# Shaping a nanobody interface with Pseudomonas CdiI

A site that mixes strands, acidic side chains and nonpolar patches poses a problem of compensation: a binder must cover the nonpolar surface while replacing the hydrogen bonds that buried polar groups once made with water. CdiI from Pseudomonas presents such a site to the nanobody examined here. All structures and binding effects come from computation, not measurement.

Target sequence: MMAAFSLSWVFGVGAQAKGGRNRFPSWDDVLSCLELIREGKGSVTLELASKTAVGPQSLQVQSEGGKYVVSLGEDDGVDYIVRSYRNLKLQGIPFEVLGDVWDGVLICDDFSILKNIFEEFFLTGDVSKELLN

Starting nanobody: QVQLQESGGGLVQPGGSLRLSCAASGRIPSNYDMSWFRQAPGKEREFVATAYRKLGSSFYADSVQGRFTVSRDNAKNTVYLQMNSLKPEDTAVYYCAITPVGMLSGSGAYWGQGTQVTVSS

In silico complex, binder last:
Amino acid sequence: MMAAFSLSWVFGVGAQAKGGRNRFPSWDDVLSCLELIREGKGSVTLELASKTAVGPQSLQVQSEGGKYVVSLGEDDGVDYIVRSYRNLKLQGIPFEVLGDVWDGVLICDDFSILKNIFEEFFLTGDVSKELLN
Amino acid sequence: QVQLQESGGGLVQPGGSLRLSCAASGRIPSNYDMSWFRQAPGKEREFVATAYRKLGSSFYADSVQGRFTVSRDNAKNTVYLQMNSLKPEDTAVYYCAITPVGMLSGSGAYWGQGTQVTVSS
Repeated sequence: MMAAFSLSWVFGVGAQAKGGRNRFPSWDDVLSCLELIREGKGSVTLELASKTAVGPQSLQVQSEGGKYVVSLGEDDGVDYIVRSYRNLKLQGIPFEVLGDVWDGVLICDDFSILKNIFEEFFLTGDVSKELLN
Repeated sequence: QVQLQESGGGLVQPGGSLRLSCAASGRIPSNYDMSWFRQAPGKEREFVATAYRKLGSSFYADSVQGRFTVSRDNAKNTVYLQMNSLKPEDTAVYYCAITPVGMLSGSGAYWGQGTQVTVSS
């Protein structure tokens, strides 16, 4: 556990939306945020508290109705790149998430997968390229 | 910042074909792909097609599926839209865009200037 994280979130939409930050969260803090957006609208971001020169920096989920758009921002020494969850089973089916329309190929629809992605990032500072590519 | 240059628009009879090109100058961010949108008079800009760089596949709006083909030349950083069996309802300004991967609604896009396509007898 060498990396320090900052957790941020937005729950709900419009005038009823509530957001916040938690520097140095526990895993239970992160999981609590994920559970609150599990079926609802919102976003959760887990990012390194201090930038590094190279490596993964920020993991974000955008959520609506059990559909998740998940992305990991990473500095690879040359560029800032983004790795995403890919779901070939949903390719070609459009989904609305937080006011935007997405090809289902970008949609995770399994909370256990979402939780595993966030847990791996929290524990190791990265996520397997099989899950986010 | 990346710049987009469309070409290939024009006037064509119904049933005809046109090929649009869009060249990107500069680097396209890793979480973005090149896409085509169009805007007919009095209508909102709508998604037409995208070519996914990482997957190698493409996605099309229902209204053009089977008639339009999007393709990409990675060496030239250029995307093409082959439009066959054109109908009067395809008349629009066609925009090249750099869109977030899988984004069909156009949020976060970088837009070209557009090229007019008119399908008329």

Numbering is sequential along each chain and follows no antibody scheme. In the starting model, the binder's CDR3 pairs with the backbone of the target strand spanning D100 to D103. CDR1 meets target D79, I81 and V82, while CDR2 reaches target Q91, G92, D103 and V105.

## 1. M103K

The M103K mutant has greatly enhanced predicted binding. The original CDR3 methionine rests against target D100 and W102. Lysine keeps both contacts and adds a salt bridge to D100, so it probably succeeds by combining a long aliphatic stem with a complementary charge. Binder F59 also gains contact with target P94. This becomes the best design so far.

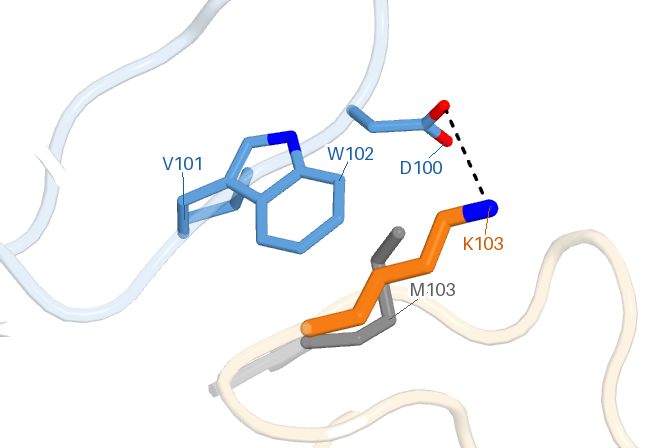
M103K beside target D100, V101 and W102, with the old side chain gray, the new one orange and the target residues blue. Dashes in these pictures mark polar contacts in a single prediction; a bond that most other predictions lack is treated as absent in the text.

## 2. S30I

The S30I variant shows essentially unchanged predicted binding. In CDR1, serine only grazes target I81 and V82, whereas isoleucine lies against I81. The added nonpolar contact brings no evident benefit, and serine stays.

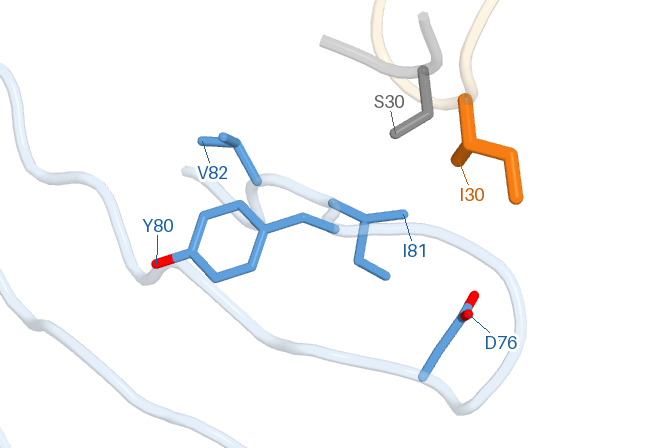
S30I near target Y80, I81 and V82.

## 3. S105N+S107Q

With S105N+S107Q, the modelled complex seems more loosely bound. Binder S105 in CDR3 hydrogen-bonds to target D100 and to the backbone of target V101. Asparagine keeps only the former bond, while glutamine at 107 makes closer contact with D100. The lost backbone bond may matter, but the two effects cannot be separated. Neither mutation is kept.

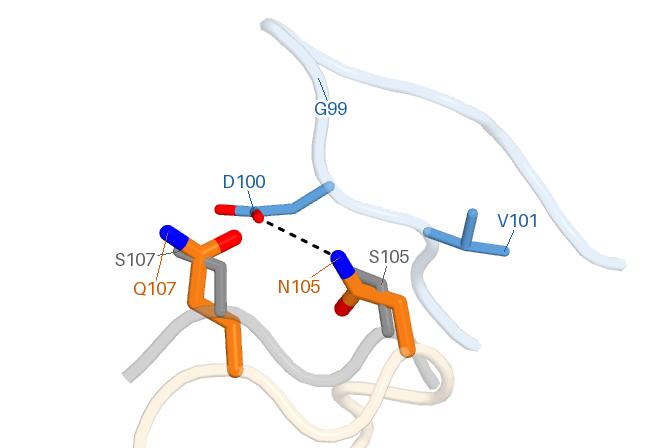
S105N+S107Q beside target G99, D100 and V101.

## 4. G102R

If the binder acquires G102R, the complex is expected to be far less stable. This CDR3 glycine forms a main-chain hydrogen bond with target D103, and the arginine variant cannot be placed reliably on the target. A plausible inference is that such close backbone pairing leaves no room for a large side chain. Glycine is retained.

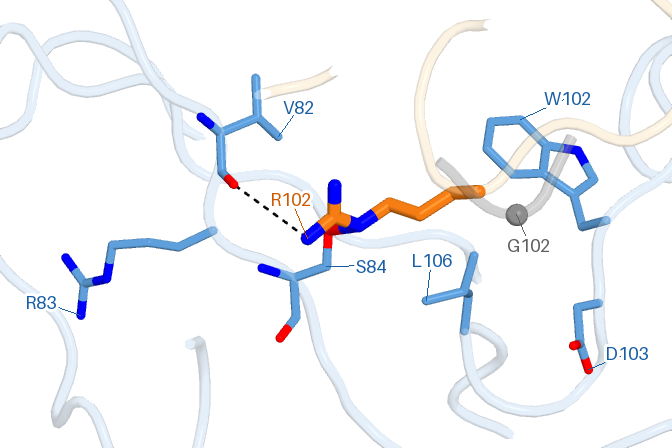
G102R among target V82, W102, D103 and L106.

## 5. L104P

Under L104P, the interface is predicted to become much weaker. The CDR3 leucine contacts target V101, W102 and D103, and its backbone bonds to that of target V101. No dependable bound structure emerges for the variant, which is discarded. Proline lacks an amide hydrogen and restricts the main chain, so it probably disrupts this pairing.

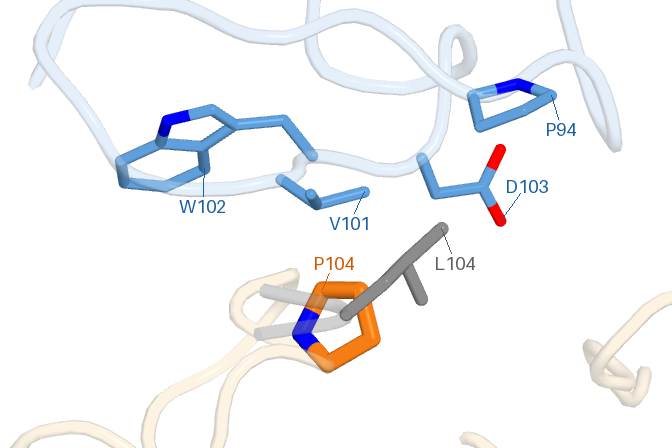
L104P with target P94, V101, W102 and D103.

## 6. N31K+L55Y

For N31K+L55Y, the prediction suggests no real difference in affinity. Lysine in CDR1 touches target V82 as asparagine does, while tyrosine in CDR2 exchanges contact with target V105 for R86. Binder K54 no longer lies near the like charge of target R86, but binder S57 loses its hydrogen bond to target Q91. These changes may offset one another, and the pair is not carried forward.

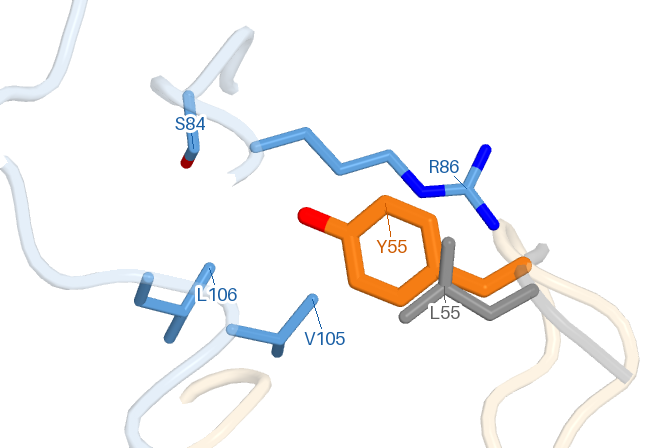
L55Y near target S84, R86, V105 and L106.

## 7. Y52K

The Y52K mutant has greatly diminished predicted binding. The CDR2 tyrosine both rests on target D103 and hydrogen-bonds to it. Lysine could in principle pair with that carboxylate, yet its variant has no well-defined binding mode. The ring's shape and the placement of its hydroxyl appear to matter more here than charge, and tyrosine stays.

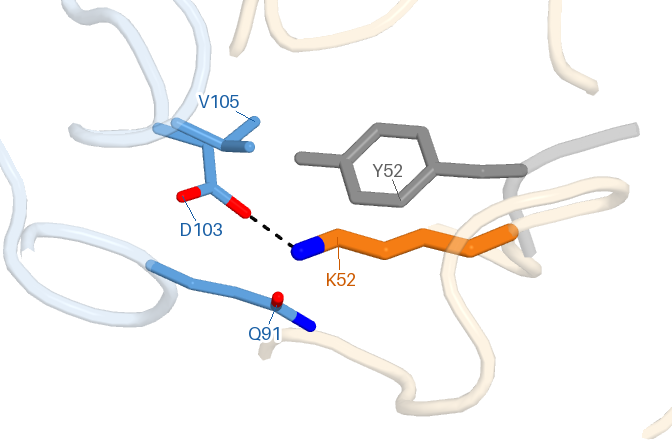
Y52K beside target Q91, D103 and V105.

## 8. N31L

The N31L variant shows sharply reduced predicted binding. Leucine preserves the CDR1 contact with target V82 and adds one with target R83, so the contacts alone do not explain the loss. A branched, wholly nonpolar side chain may be poorly accommodated here. The mutation is dropped.

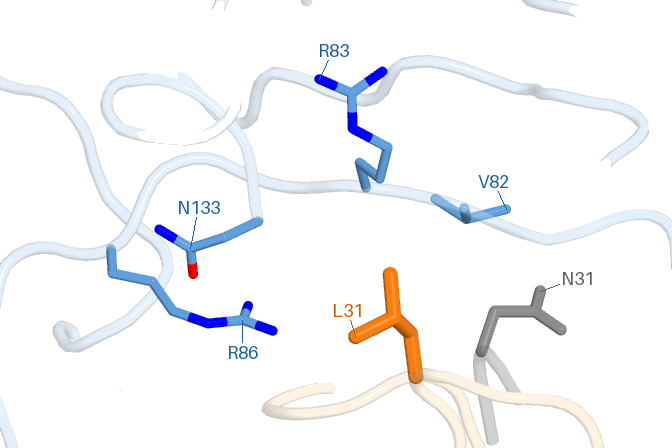
N31L with target V82, R83, R86 and N133.

## 9. K103E

With K103E, the modelled complex seems far more loosely bound. Glutamate still touches target W102, but the salt bridge to target D100 gives way to a close approach of negative charges. Binder S105 also loses its hydrogen bond to D100. Together with trial 1, this points to charge as a major influence at this position, and lysine is retained.

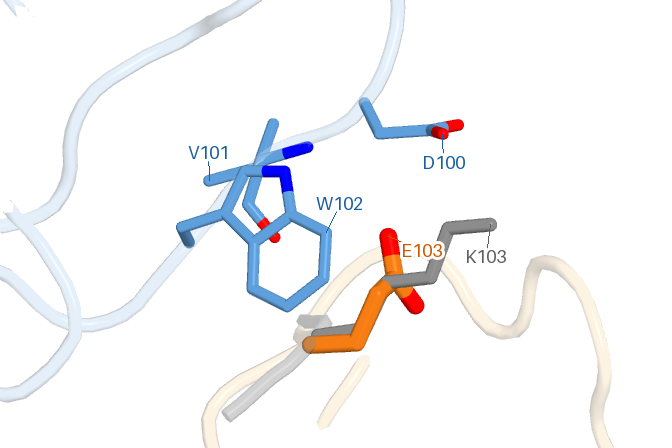
K103E beside target D100, V101 and W102.

## 10. S107A

If the binder acquires S107A, the complex is expected to be less stable. Serine and alanine both make only marginal contact with target D100, which leaves the result largely unexplained. This CDR3 serine does hydrogen-bond to D100 in the starting model, however, so its hydroxyl may contribute, a reading also compatible with trial 3. Serine stays.

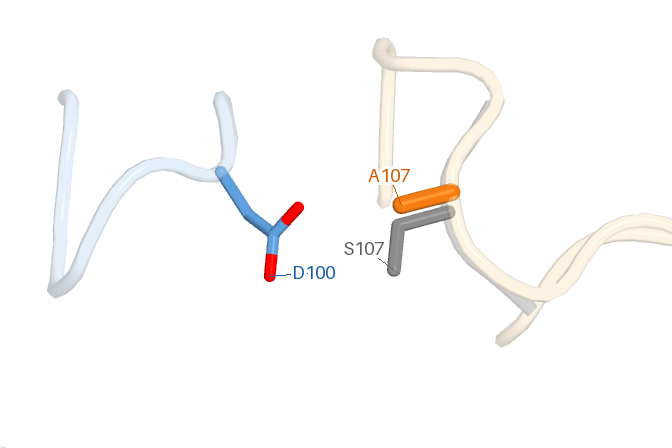
S107A near target D100.

## 11. G102K+S105G

Under G102K+S105G, the interface is predicted to become much weaker. The original CDR3 residues bond to target D100, V101 and D103, whereas the variant yields no trustworthy arrangement and is discarded. Crowding at binder position 102 would agree with trial 4, although removal of the S105 hydroxyl may also contribute.

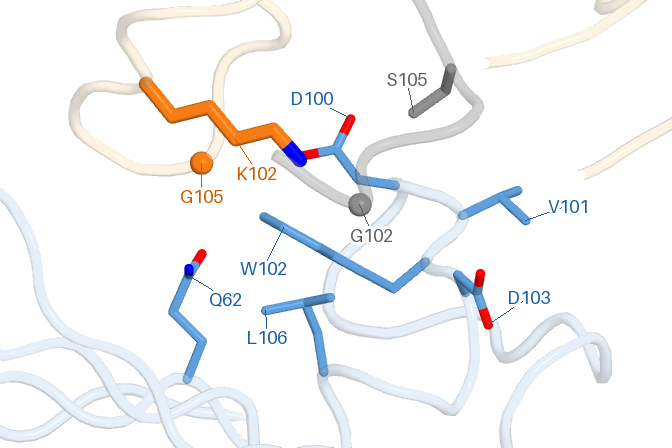
G102K+S105G, superimposed on the earlier design's pose, with target D100, V101, W102 and D103.

## 12. S57Y+V101T

For S57Y+V101T, the prediction points to a gain in affinity. In CDR2, serine's hydrogen bond to target Q91 is replaced by a tyrosine that lies against Q91 and bonds to target D103. In CDR3, valine's contact with target L106 loosens, and threonine only brushes target W102 and L106. Binder L55 now meets target R86, and binder K54 is no longer close to that positive charge.

The longer reach of tyrosine is an attractive explanation, but neither mutation is tested alone. Both join M103K in the best design so far.

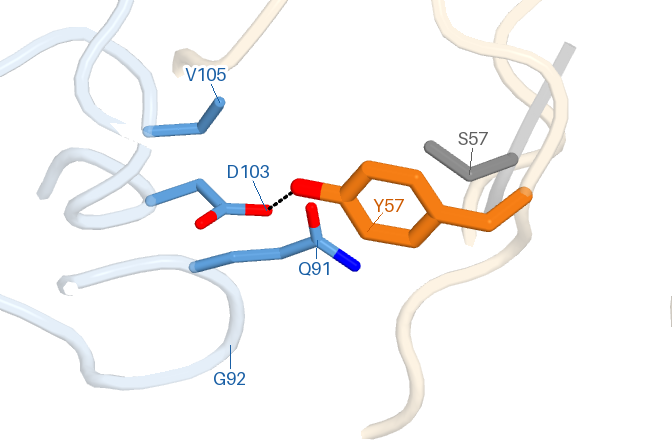
S57Y among target Q91, G92, D103 and V105.

## 13. N31G

The N31G mutant has enhanced predicted binding. Glycine gives up most of asparagine's contact with target V82, but its CDR1 neighbours engage: binder P29 meets target D79, binder Y32 rests on V82, and binder S30 forms a main-chain hydrogen bond with V82.

Removing the side chain probably lets the loop settle against the target strand, an adjustment seen with neither lysine nor leucine. N31G is added to the best design so far.

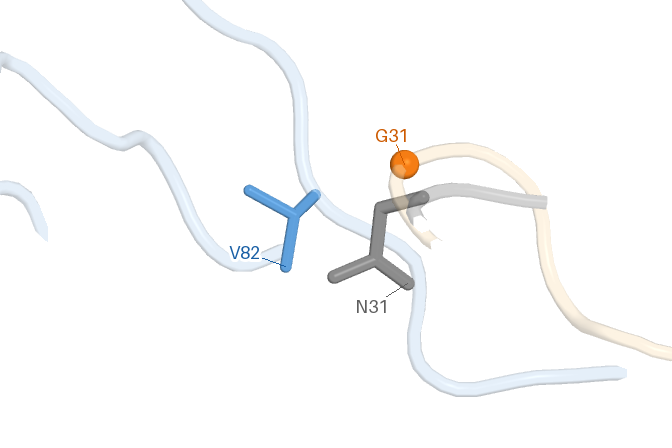
N31G beside target V82.

## 14. F59N

The F59N variant shows about the same predicted binding. The CDR2 phenylalanine covers target G92, P94 and D103, whereas asparagine offers a hydrogen bond to D103. The polar interaction may compensate for the lost packing, but without a gain phenylalanine remains.

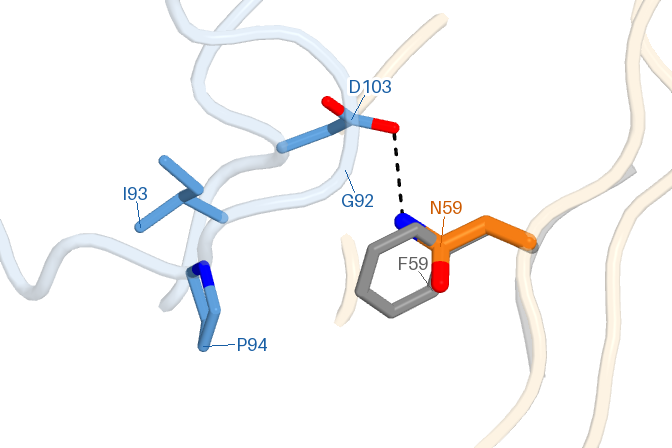
F59N near target G92, I93, P94 and D103.

## 15. K103N+L104W

With K103N+L104W, the modelled complex seems more loosely bound. Asparagine replaces the salt bridge to target D100 with a hydrogen bond. Tryptophan keeps the backbone bond to target V101 and reaches target G92 and P94, but loses leucine's contact with target W102. In CDR1, the contacts of binder P29 and Y32 also disappear. A cost from losing the positive charge would fit trials 1 and 9, though the larger ring may share responsibility. Neither mutation is kept.

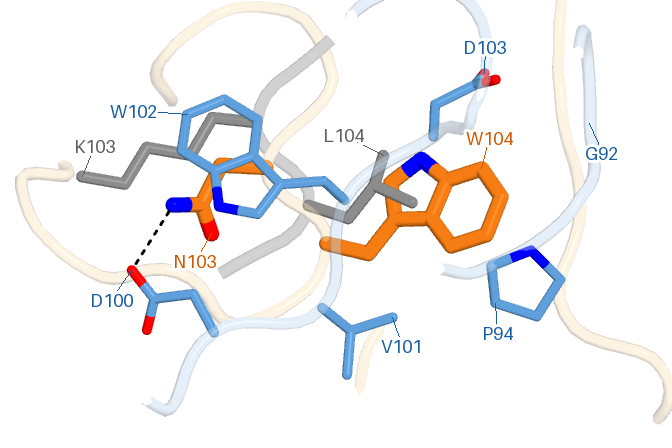
K103N+L104W with target G92, P94, D100, V101 and W102.

## 16. T99I

If the binder acquires T99I, the complex is expected to be about as stable as before. Neither residue makes a persistent target contact from this CDR3 position, which probably accounts for the tolerance. Binder F59 loses contact with target D103 at no evident cost. Threonine is retained.

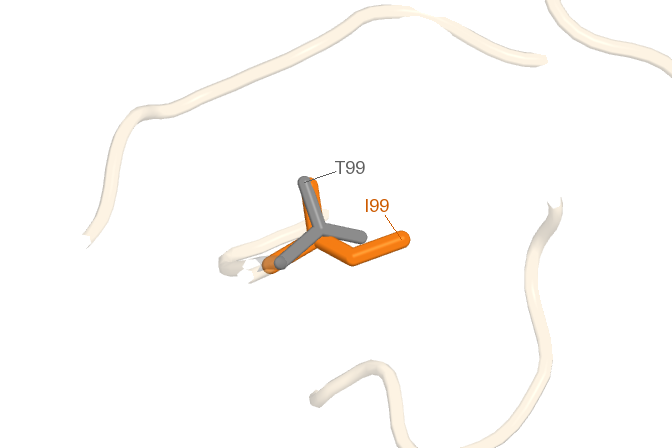
T99I, with no target residue near enough to be drawn.

## The final design and the preferences of the site

The best design overall carries N31G+S57Y+V101T+M103K. It is predicted to bind far better than the starting nanobody, and its interface is modelled with confidence.

Final sequence: QVQLQESGGGLVQPGGSLRLSCAASGRIPSGYDMSWFRQAPGKEREFVATAYRKLGYSFYADSVQGRFTVSRDNAKNTVYLQMNSLKPEDTAVYYCAITPTGKLSGSGAYWGQGTQVTVSS

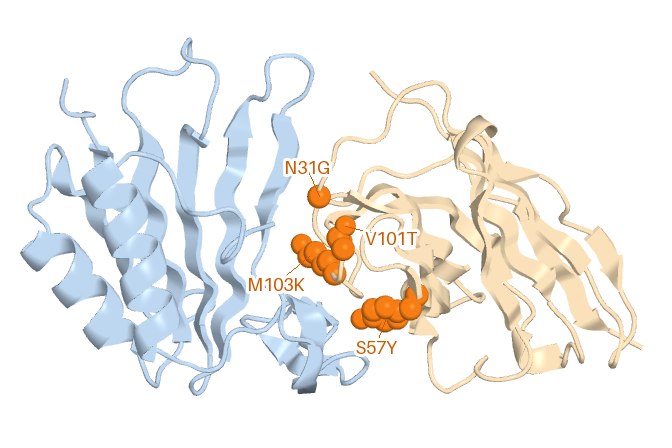
The final complex, with CdiI pale blue, the nanobody pale orange and the side chains that differ from the start shown as orange spheres.

The predictions favor a CDR3 that pairs with the target strand through the backbones of binder G102 and L104. Around target D100, they favor a long, positive side chain at binder position 103 and small hydroxyl-bearing residues at 105 and 107. In CDR2, tyrosine at 52 suits target D103, as may tyrosine at 57, although the latter is supported only together with V101T. In CDR1, glycine at 31 appears to let its neighbours engage target D79 and V82, alongside the salt bridge from binder R27 to D79.

The mutations to avoid, by the same predictions, introduce bulk at binder position 102, proline at 104, negative charge at 103, lysine at 52 or leucine at 31. Positions 30, 59 and 99 tolerate the substitutions tried. Added nonpolar contact or positive charge is therefore not favored in itself, and seems most likely to help where it preserves the backbone pairing and meets a suitable partner on CdiI.